Designing a nanobody against a RelE/ParE family toxin

The target is a type II toxin-antitoxin system RelE/ParE family toxin from Actinomycetota, or possibly one domain of it.

Target sequence: MTADEPYQIVVARSAARAIAEELPEFVATAVVETITGPLLSDPRRLGAALRNELEGLWSLRRDAYRVVYRIDDARREVVVLRVGHRREVYRPA

Starting nanobody, numbered sequentially along the chain: QVQLVESGGGLVQAGGSLRLSCAASESILNFRAIGWFRQAPGPEREFVATILIQVDITYYRNSVKGRFTISRDNAKNTVYLQMNNMKPEDTAVYYCAAARRVPIKQAEKFDYWGQGTQVTVSS

Computed backbone of the complex, before any changes:
Amino acid sequence: MTADEPYQIVVARSAARAIAEELPEFVATAVVETITGPLLSDPRRLGAALRNELEGLWSLRRDAYRVVYRIDDARREVVVLRVGHRREVYRPA
Amino acid sequence: QVQLVESGGGLVQAGGSLRLSCAASESILNFRAIGWFRQAPGPEREFVATILIQVDITYYRNSVKGRFTISRDNAKNTVYLQMNNMKPEDTAVYYCAAARRVPIKQAEKFDYWGQGTQVTVSS
């Protein structure tokens, strides 16, 4: 058997709603293609690690929008936590 | 070889509800998107709703938002369209469609189609 299983995608409810309702359709399509494809192949290469109160999280860029995610190696999951405009997405809830 | 079979259509009075089912001949996890389209006698086929299977994200035509809900049951290889507060303008043949790509609203991007089920909403 292969040593590692591929990553699976998990999208938090609020991130899913943002993709469905808050992004331009072209961006939403690109985000979905990215998080279901290249992101799962190499999640550490495609994004950048975040610092400070967001330490342990990662971010990838699409136009003015950002996808904030966590990498769970034990479960082999990439968990998309937030999607939104770069000016808002990093703020505490 | 992929088959999609719609059911649940029929006659309903305005304000009523129907639930459409789309049973797939293989696991719905093999698709990237499954959606519902409809065709009324006059206009061409129009987008109703899509679910992106891998991420469970849903899209709706504006005129049905809040009234229609797309959902799925992976164990039954079935996608549903719950249609509430129905209006005469919802009268159409409803088609289920599936794609191995990520289309949202573009019918031409869907690869597999069911035969359609008639939904008629009386005033």

All structures and binding effects described here were predicted by computation, not measured in a laboratory.

The first candidate swapped the binder's isoleucine 57 to tyrosine and tyrosine 59 to arginine, both in CDR2, and predicted affinity dropped sharply. Ile57 had rested against the target's helical Ala16, Ile19 and Ala20, while Tyr59 had hydrogen-bonded to the Ile19 backbone. Both new side chains engaged the target's Glu21, but in a different binding pose that left Ile19 behind. The starting sequence remained the working design.

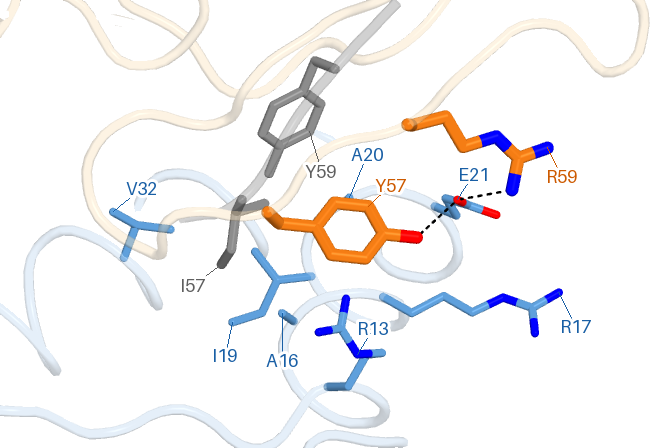
Isoleucine 57 to tyrosine and tyrosine 59 to arginine, with old side chains gray, new ones orange, and target residues including Ala16, Ile19, Ala20 and Glu21 blue. Throughout, dashed lines are the polar contacts of just the one model drawn; only those that persist from model to model count as bonds in the text.

What swapping glutamine 54 to tyrosine and valine 102 to isoleucine did was reduce predicted binding. In CDR3, Ile102 added the target's Thr29 to valine's contacts with Val32 and Glu33. However, Tyr54 only grazed the target's Thr36, where glutamine had packed, and the binder's Arg32 lost its salt bridge to Glu33.

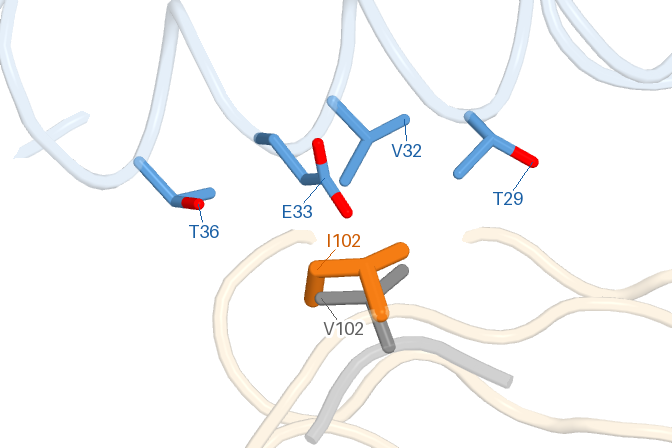
Valine 102 to isoleucine, beside the target's Thr29, Val32, Glu33 and Thr36.

Swapping isoleucine 57 to histidine and tyrosine 59 to aspartate lowered modelled binding greatly. The pose shifted, His57 did not touch the target's Ile19, and Asp59 sat close to the target's Glu21. Neighboring negative charges repel, which probably contributed.

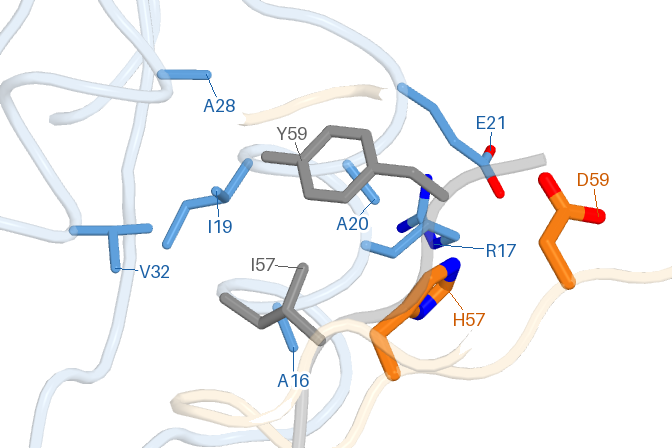
Isoleucine 57 to histidine and tyrosine 59 to aspartate, near the target's Ala16, Ile19, Ala20 and Glu21.

Carrying leucine 52 to phenylalanine and tyrosine 59 to arginine, the binder was expected to attach about as firmly as the working design, which stayed in place. Phe52 in CDR2 met the target's Val32 as leucine had. Arg59 hydrogen-bonded to the target backbone at Ile19 and Ala20 and reached Glu25 and Ala28, while the binder's Arg32 lost its salt bridge. Arginine at 59 could evidently be accommodated when Ile57 was retained.

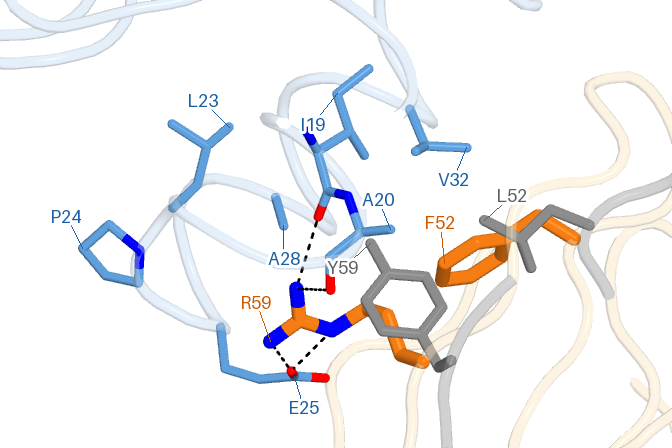
Leucine 52 to phenylalanine and tyrosine 59 to arginine, with the target's Ile19, Ala20, Glu25, Ala28 and Val32.

For the candidate with arginine 32 to proline and isoleucine 57 to phenylalanine, computed affinity fell steeply. No reliable pose emerged. Proline could not supply the bonds that Arg32, in CDR1, had made to the target's Glu33 and Thr36, and a ring at 57 may have been too bulky, but the effects could not be separated.

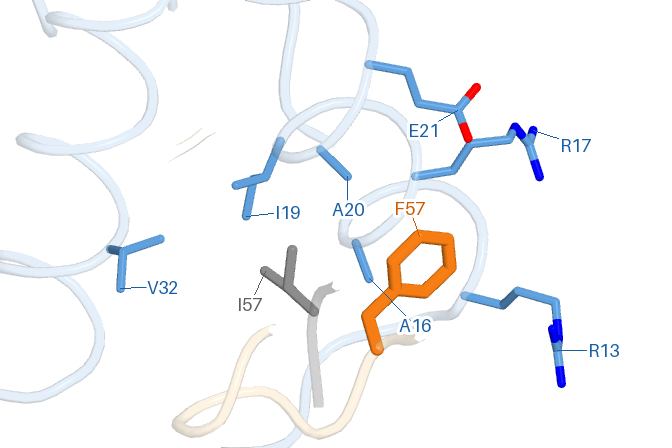
Isoleucine 57 to phenylalanine, near the target's Ala16, Ile19 and Ala20.

The predicted consequence of arginine 32 to aspartate and isoleucine 57 to valine was much weaker binding. Val57 kept isoleucine's partners, whereas Asp32 made no lasting contact and the binder's Gln54 came off the target's Thr36. Suspicion fell mainly on the charge reversal, which replaced the partner of the target's Glu33 with another acid.

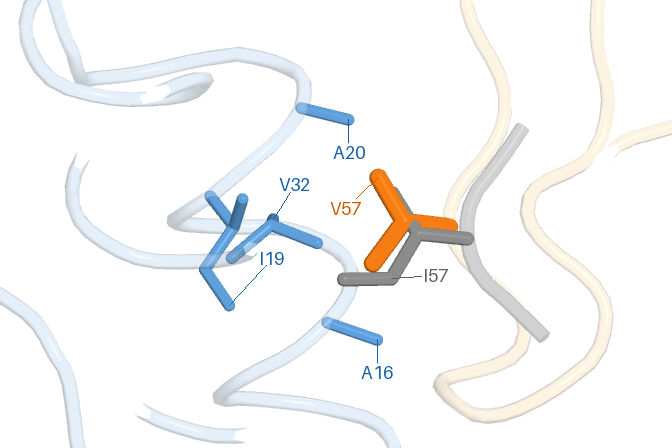
Isoleucine 57 to valine, with the target's Ala16, Ile19, Ala20 and Val32.

With valine 102 and isoleucine 104 both swapped to histidine, predicted affinity stayed put, and neither swap was kept. The CDR3 histidines preserved the old packing and added hydrogen bonds, His102 to the target's Glu33 and His104 to its Glu25. Meanwhile the binder's Arg32 lost its bonds to Glu33 and Thr36, and Tyr59 lost its backbone bond. Gains and losses may have cancelled.

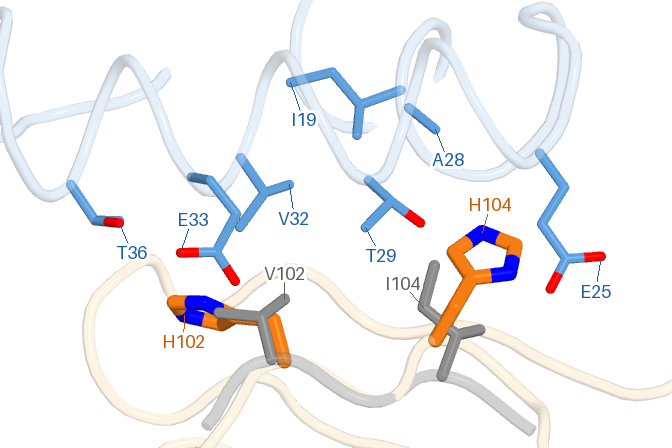
Valine 102 and isoleucine 104 to histidine, beside the target's Glu25, Val32, Glu33 and Thr36.

Swapping valine 55 to phenylalanine and tyrosine 59 to serine severely reduced modelled binding, leaving no trustworthy pose. Val55 in CDR2 had nestled against the target's strand residues Ile9 and Val11 and its helical Ile35. Phenylalanine may have overfilled that hydrophobic spot, and serine offered little nonpolar surface to the target's Ala20.

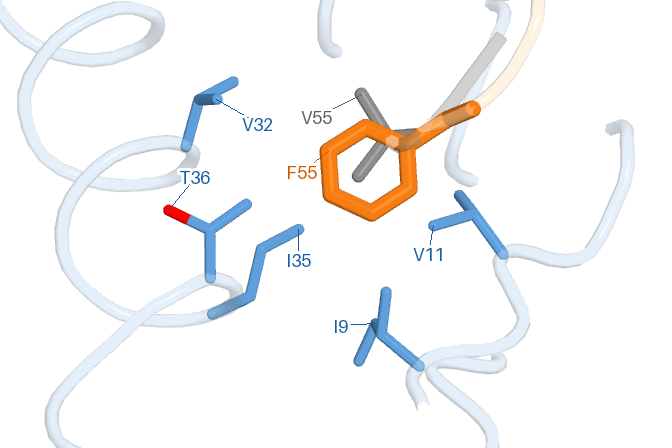
Valine 55 to phenylalanine, among the target's Ile9, Val11 and Ile35.

In the next candidate, threonine 58 to glycine and tyrosine 59 to aspartate lowered predicted binding drastically, and the complex could not be placed with confidence. Thr58 had only brushed the target's Ala20, but glycine may have loosened CDR2. Aspartate again brought negative charge toward an acidic part of the target.

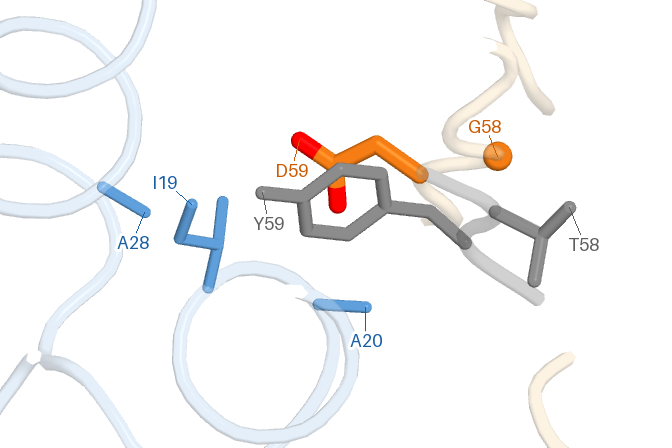
Threonine 58 to glycine and tyrosine 59 to aspartate, near the target's Ile19, Ala20 and Ala28.

Carrying isoleucine 57 to methionine and tyrosine 59 to tryptophan, the binder was predicted to attach less firmly. Met57 kept the target's Ala16 and Ile19 but lost Ala20. Trp59 lay against Ile19 and Ala20, with the backbone hydrogen bond moving to Ala20. These modest changes did not clearly explain the decline.

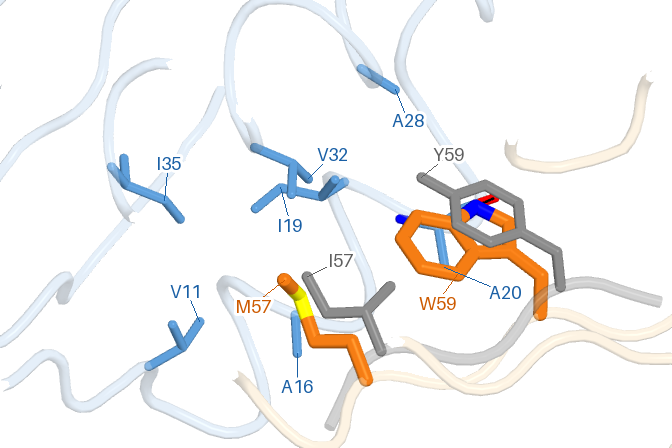
Isoleucine 57 to methionine and tyrosine 59 to tryptophan, with the target's Ala16, Ile19 and Ala20.

For arginine 32 to tyrosine alone, computed affinity fell relative to the working design. Tyr32 found no stable partner in place of the target's Glu33 and Thr36, and the binder's Val102 slipped off the target's Val32. This single swap showed that arginine was preferred here, plausibly for its positive charge and long reach.

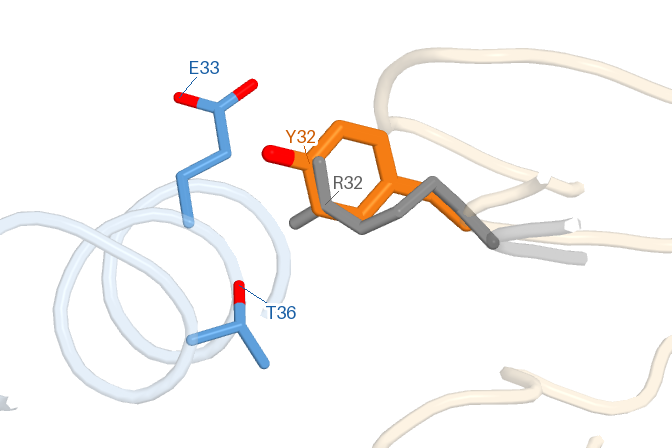
Arginine 32 to tyrosine, near the target's Glu33 and Thr36.

The consequence of arginine 32 to glutamine and isoleucine 57 to leucine was greatly weakened predicted binding, with no dependable pose. Glutamine removed the charge facing the target's Glu33, and leucine branches differently from isoleucine. Either could have mattered, although both swaps looked mild on paper.

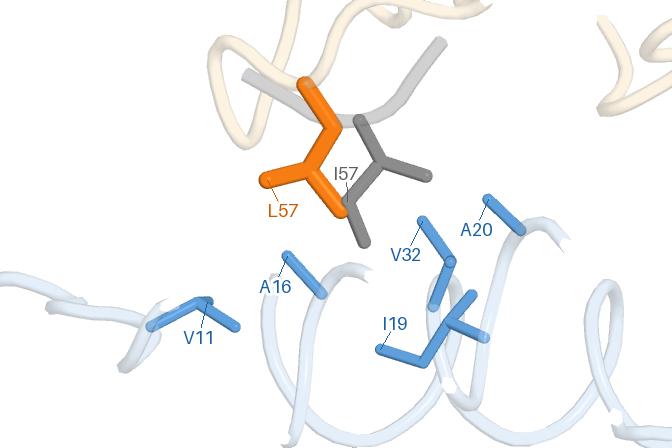
Isoleucine 57 to leucine, beside the target's Val11, Ala16, Ile19 and Ala20.

With isoleucine 57 to threonine and tyrosine 59 to histidine, modelled affinity decreased. The smaller, more polar Thr57 held only the target's Ala16. His59 touched Ile19 and Ala20 without tyrosine's hydrogen bond, and the salt bridge from the binder's Arg32 disappeared. Thinner hydrophobic coverage of the helix was one likely cost.

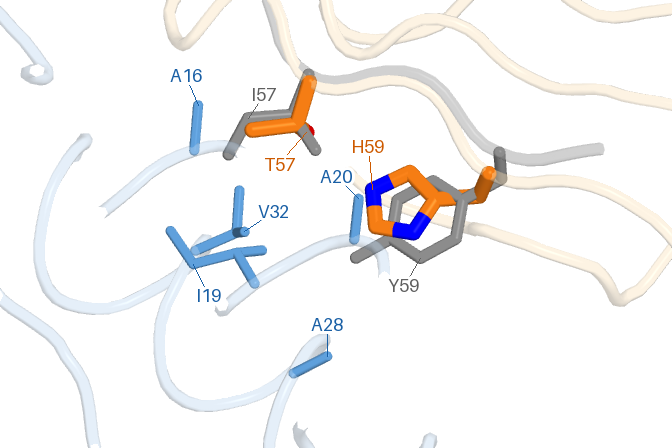
Isoleucine 57 to threonine and tyrosine 59 to histidine, with the target's Ala16, Ile19 and Ala20.

What arginine 32 to lysine and valine 102 to proline did was reduce expected binding. Pro102 retained valine's contacts with the target's Val32 and Glu33, but Lys32 made no salt bridge and merely skimmed Thr36. Positive charge alone, it seemed, did not reproduce arginine's reach and hydrogen bonding.

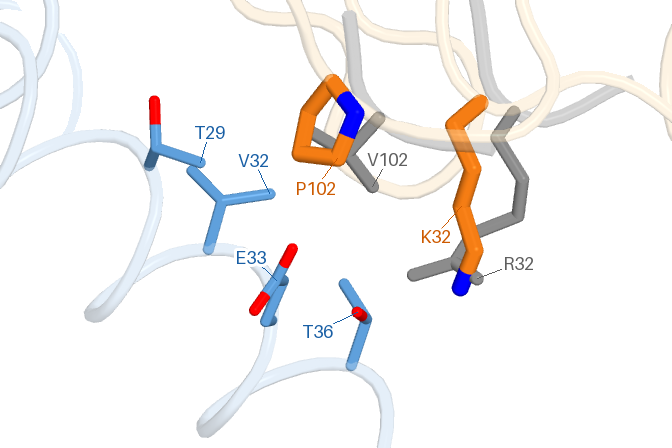
Arginine 32 to lysine and valine 102 to proline, near the target's Val32, Glu33 and Thr36.

Swapping glutamine 54 to leucine and lysine 105 to arginine raised predicted binding, and this candidate became the working design. Leu54 still packed against the target's Thr36. Lys105 in CDR3 had hardly reached the target's Glu25, whereas Arg105 lay against it, forming a salt bridge and a backbone hydrogen bond. The binder's Val102 gained backbone hydrogen bonds to Thr29 and Glu33, though Arg32 lost its salt bridge and Val55 left the target's Ile9. The contacts pointed toward Arg105, but neither swap was tested alone.

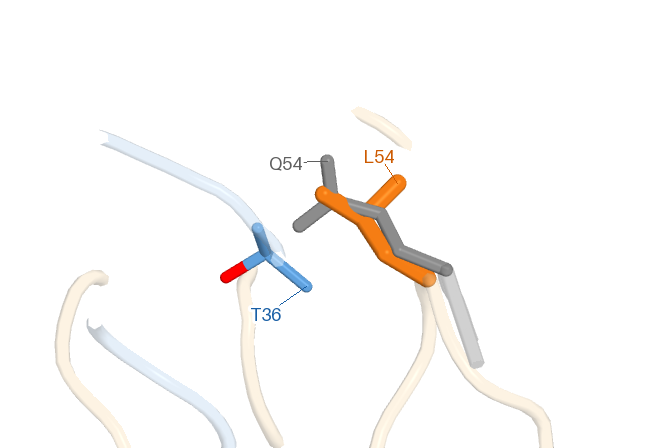
Glutamine 54 to leucine, beside the target's Thr36.

Carrying proline 103 to histidine and glutamine 106 to arginine, the binder was predicted to attach more firmly still, so both CDR3 swaps were kept. Neither new side chain touched the target consistently. Elsewhere, the binder's Val55 gained the target's Val32, and Val102 lost its hydrogen bond to Thr29. The contacts did not account for the gain; altered loop shape or added positive charge near the target's Glu25 were possibilities.

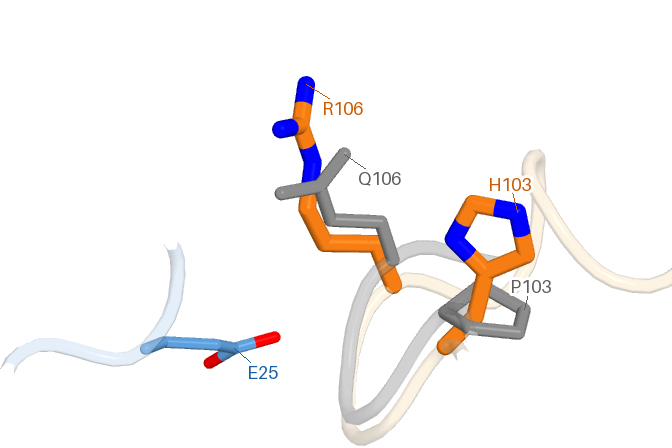
Proline 103 to histidine and glutamine 106 to arginine, with the target's Glu25.

For isoleucine 57 to tyrosine alone, computed affinity fell far below that of the updated working design, and no credible pose remained. This isolated a swap previously seen only in a pair. The patch at the target's Ala16 and Ile19 appeared to suit isoleucine's compact, nonpolar shape much better than a large ring.

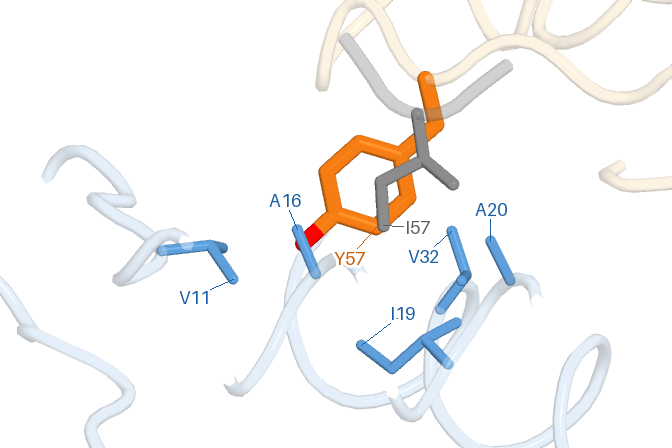
Isoleucine 57 to tyrosine, near the target's Val11, Ala16, Ile19 and Ala20.

The predicted consequence of tyrosine 59 to valine was stronger binding, and the swap joined the working design. Val59 kept contact with the target's Ala20 but gave up the hydrogen bond to Ile19. The binder's framework Lys65 now formed a salt bridge with Glu21, Arg105 bonded to the Ala20 backbone, and Ile104 traded packing on Glu25 for a backbone hydrogen bond, while Ile57 left Ala20. A small nonpolar side chain may have let its neighbors settle closer without leaving Ala20 uncovered.

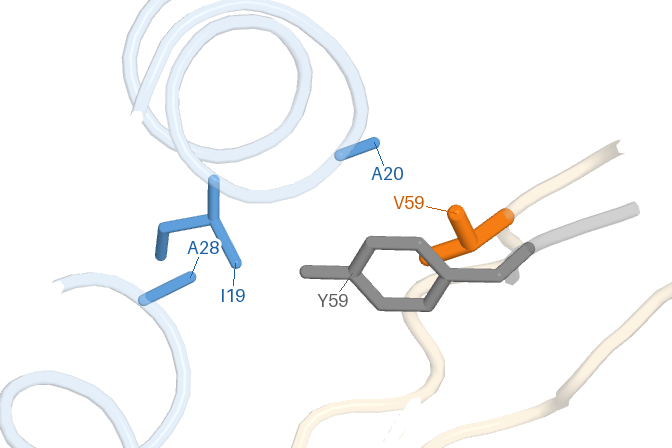
Tyrosine 59 to valine, beside the target's Ile19, Ala20 and Ala28.

With leucine 54 back to glutamine and histidine 103 to alanine, predicted affinity held roughly level, and the working design was unchanged. Gln54 packed on the target's Thr36 as leucine had, and Ala103 lost only glancing contacts. The binder's Arg32 regained Thr36 and Ile104 reached Ala28, but Ile104's hydrogen bond went, as did the salt bridges from Lys65 to Glu21 and Arg101 to Glu33. Neither Leu54 nor His103 looked essential, which indirectly favored the arginines at 105 and 106 as sources of the earlier gains.

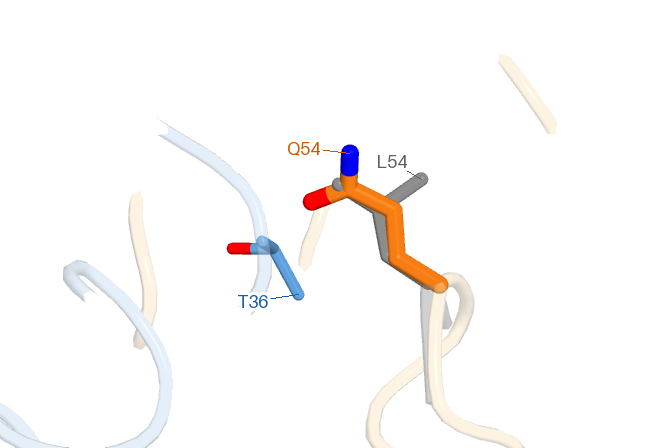
Leucine 54 to glutamine, next to the target's Thr36.

The best design overall combined glutamine 54 to leucine, tyrosine 59 to valine, proline 103 to histidine, lysine 105 to arginine and glutamine 106 to arginine. It had a confidently modelled interface and was predicted to bind far better than the starting nanobody.

Final sequence: QVQLVESGGGLVQAGGSLRLSCAASESILNFRAIGWFRQAPGPEREFVATILILVDITVYRNSVKGRFTISRDNAKNTVYLQMNNMKPEDTAVYYCAAARRVHIRRAEKFDYWGQGTQVTVSS

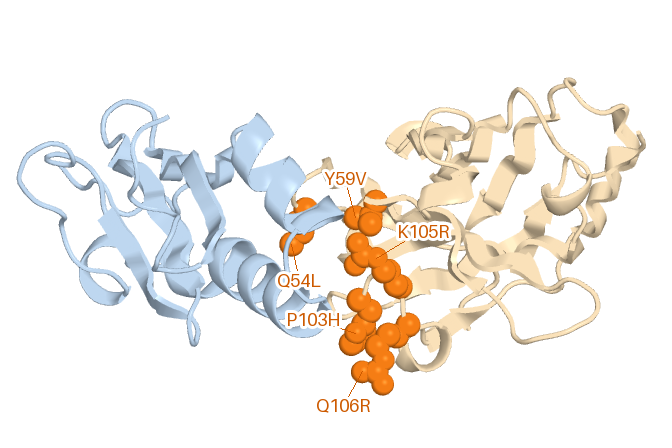
The whole final complex, with the target pale blue, the binder pale orange and side chains that differ from the start as orange spheres.

Against this target, the predictions favored compact hydrophobic side chains in CDR2: Leu52 on the target's Val32, Val55 on Val11, Ile57 on Ala16 and Ile19, and Val59 on Ala20. Position 54 could meet Thr36 with leucine or glutamine. In CDR3, Val102 covered the target's Thr29, Val32 and Glu33, while Ile104 touched Thr29 and made a backbone hydrogen bond to Glu25. They also favored positive partners for the target's glutamates: the binder's Lys65 for Glu21, Arg101 for Glu33 and Arg105 for Glu25.

The predictions argued against replacing the binder's Ile57, especially with a ring, and against replacing its Arg32, even though that residue was not among the final contacts. Every candidate altering either position lost ground. Acids at binder positions 32 or 59, phenylalanine at 55, glycine at 58 and serine at 59 also looked best avoided, though each was seen only alongside another swap.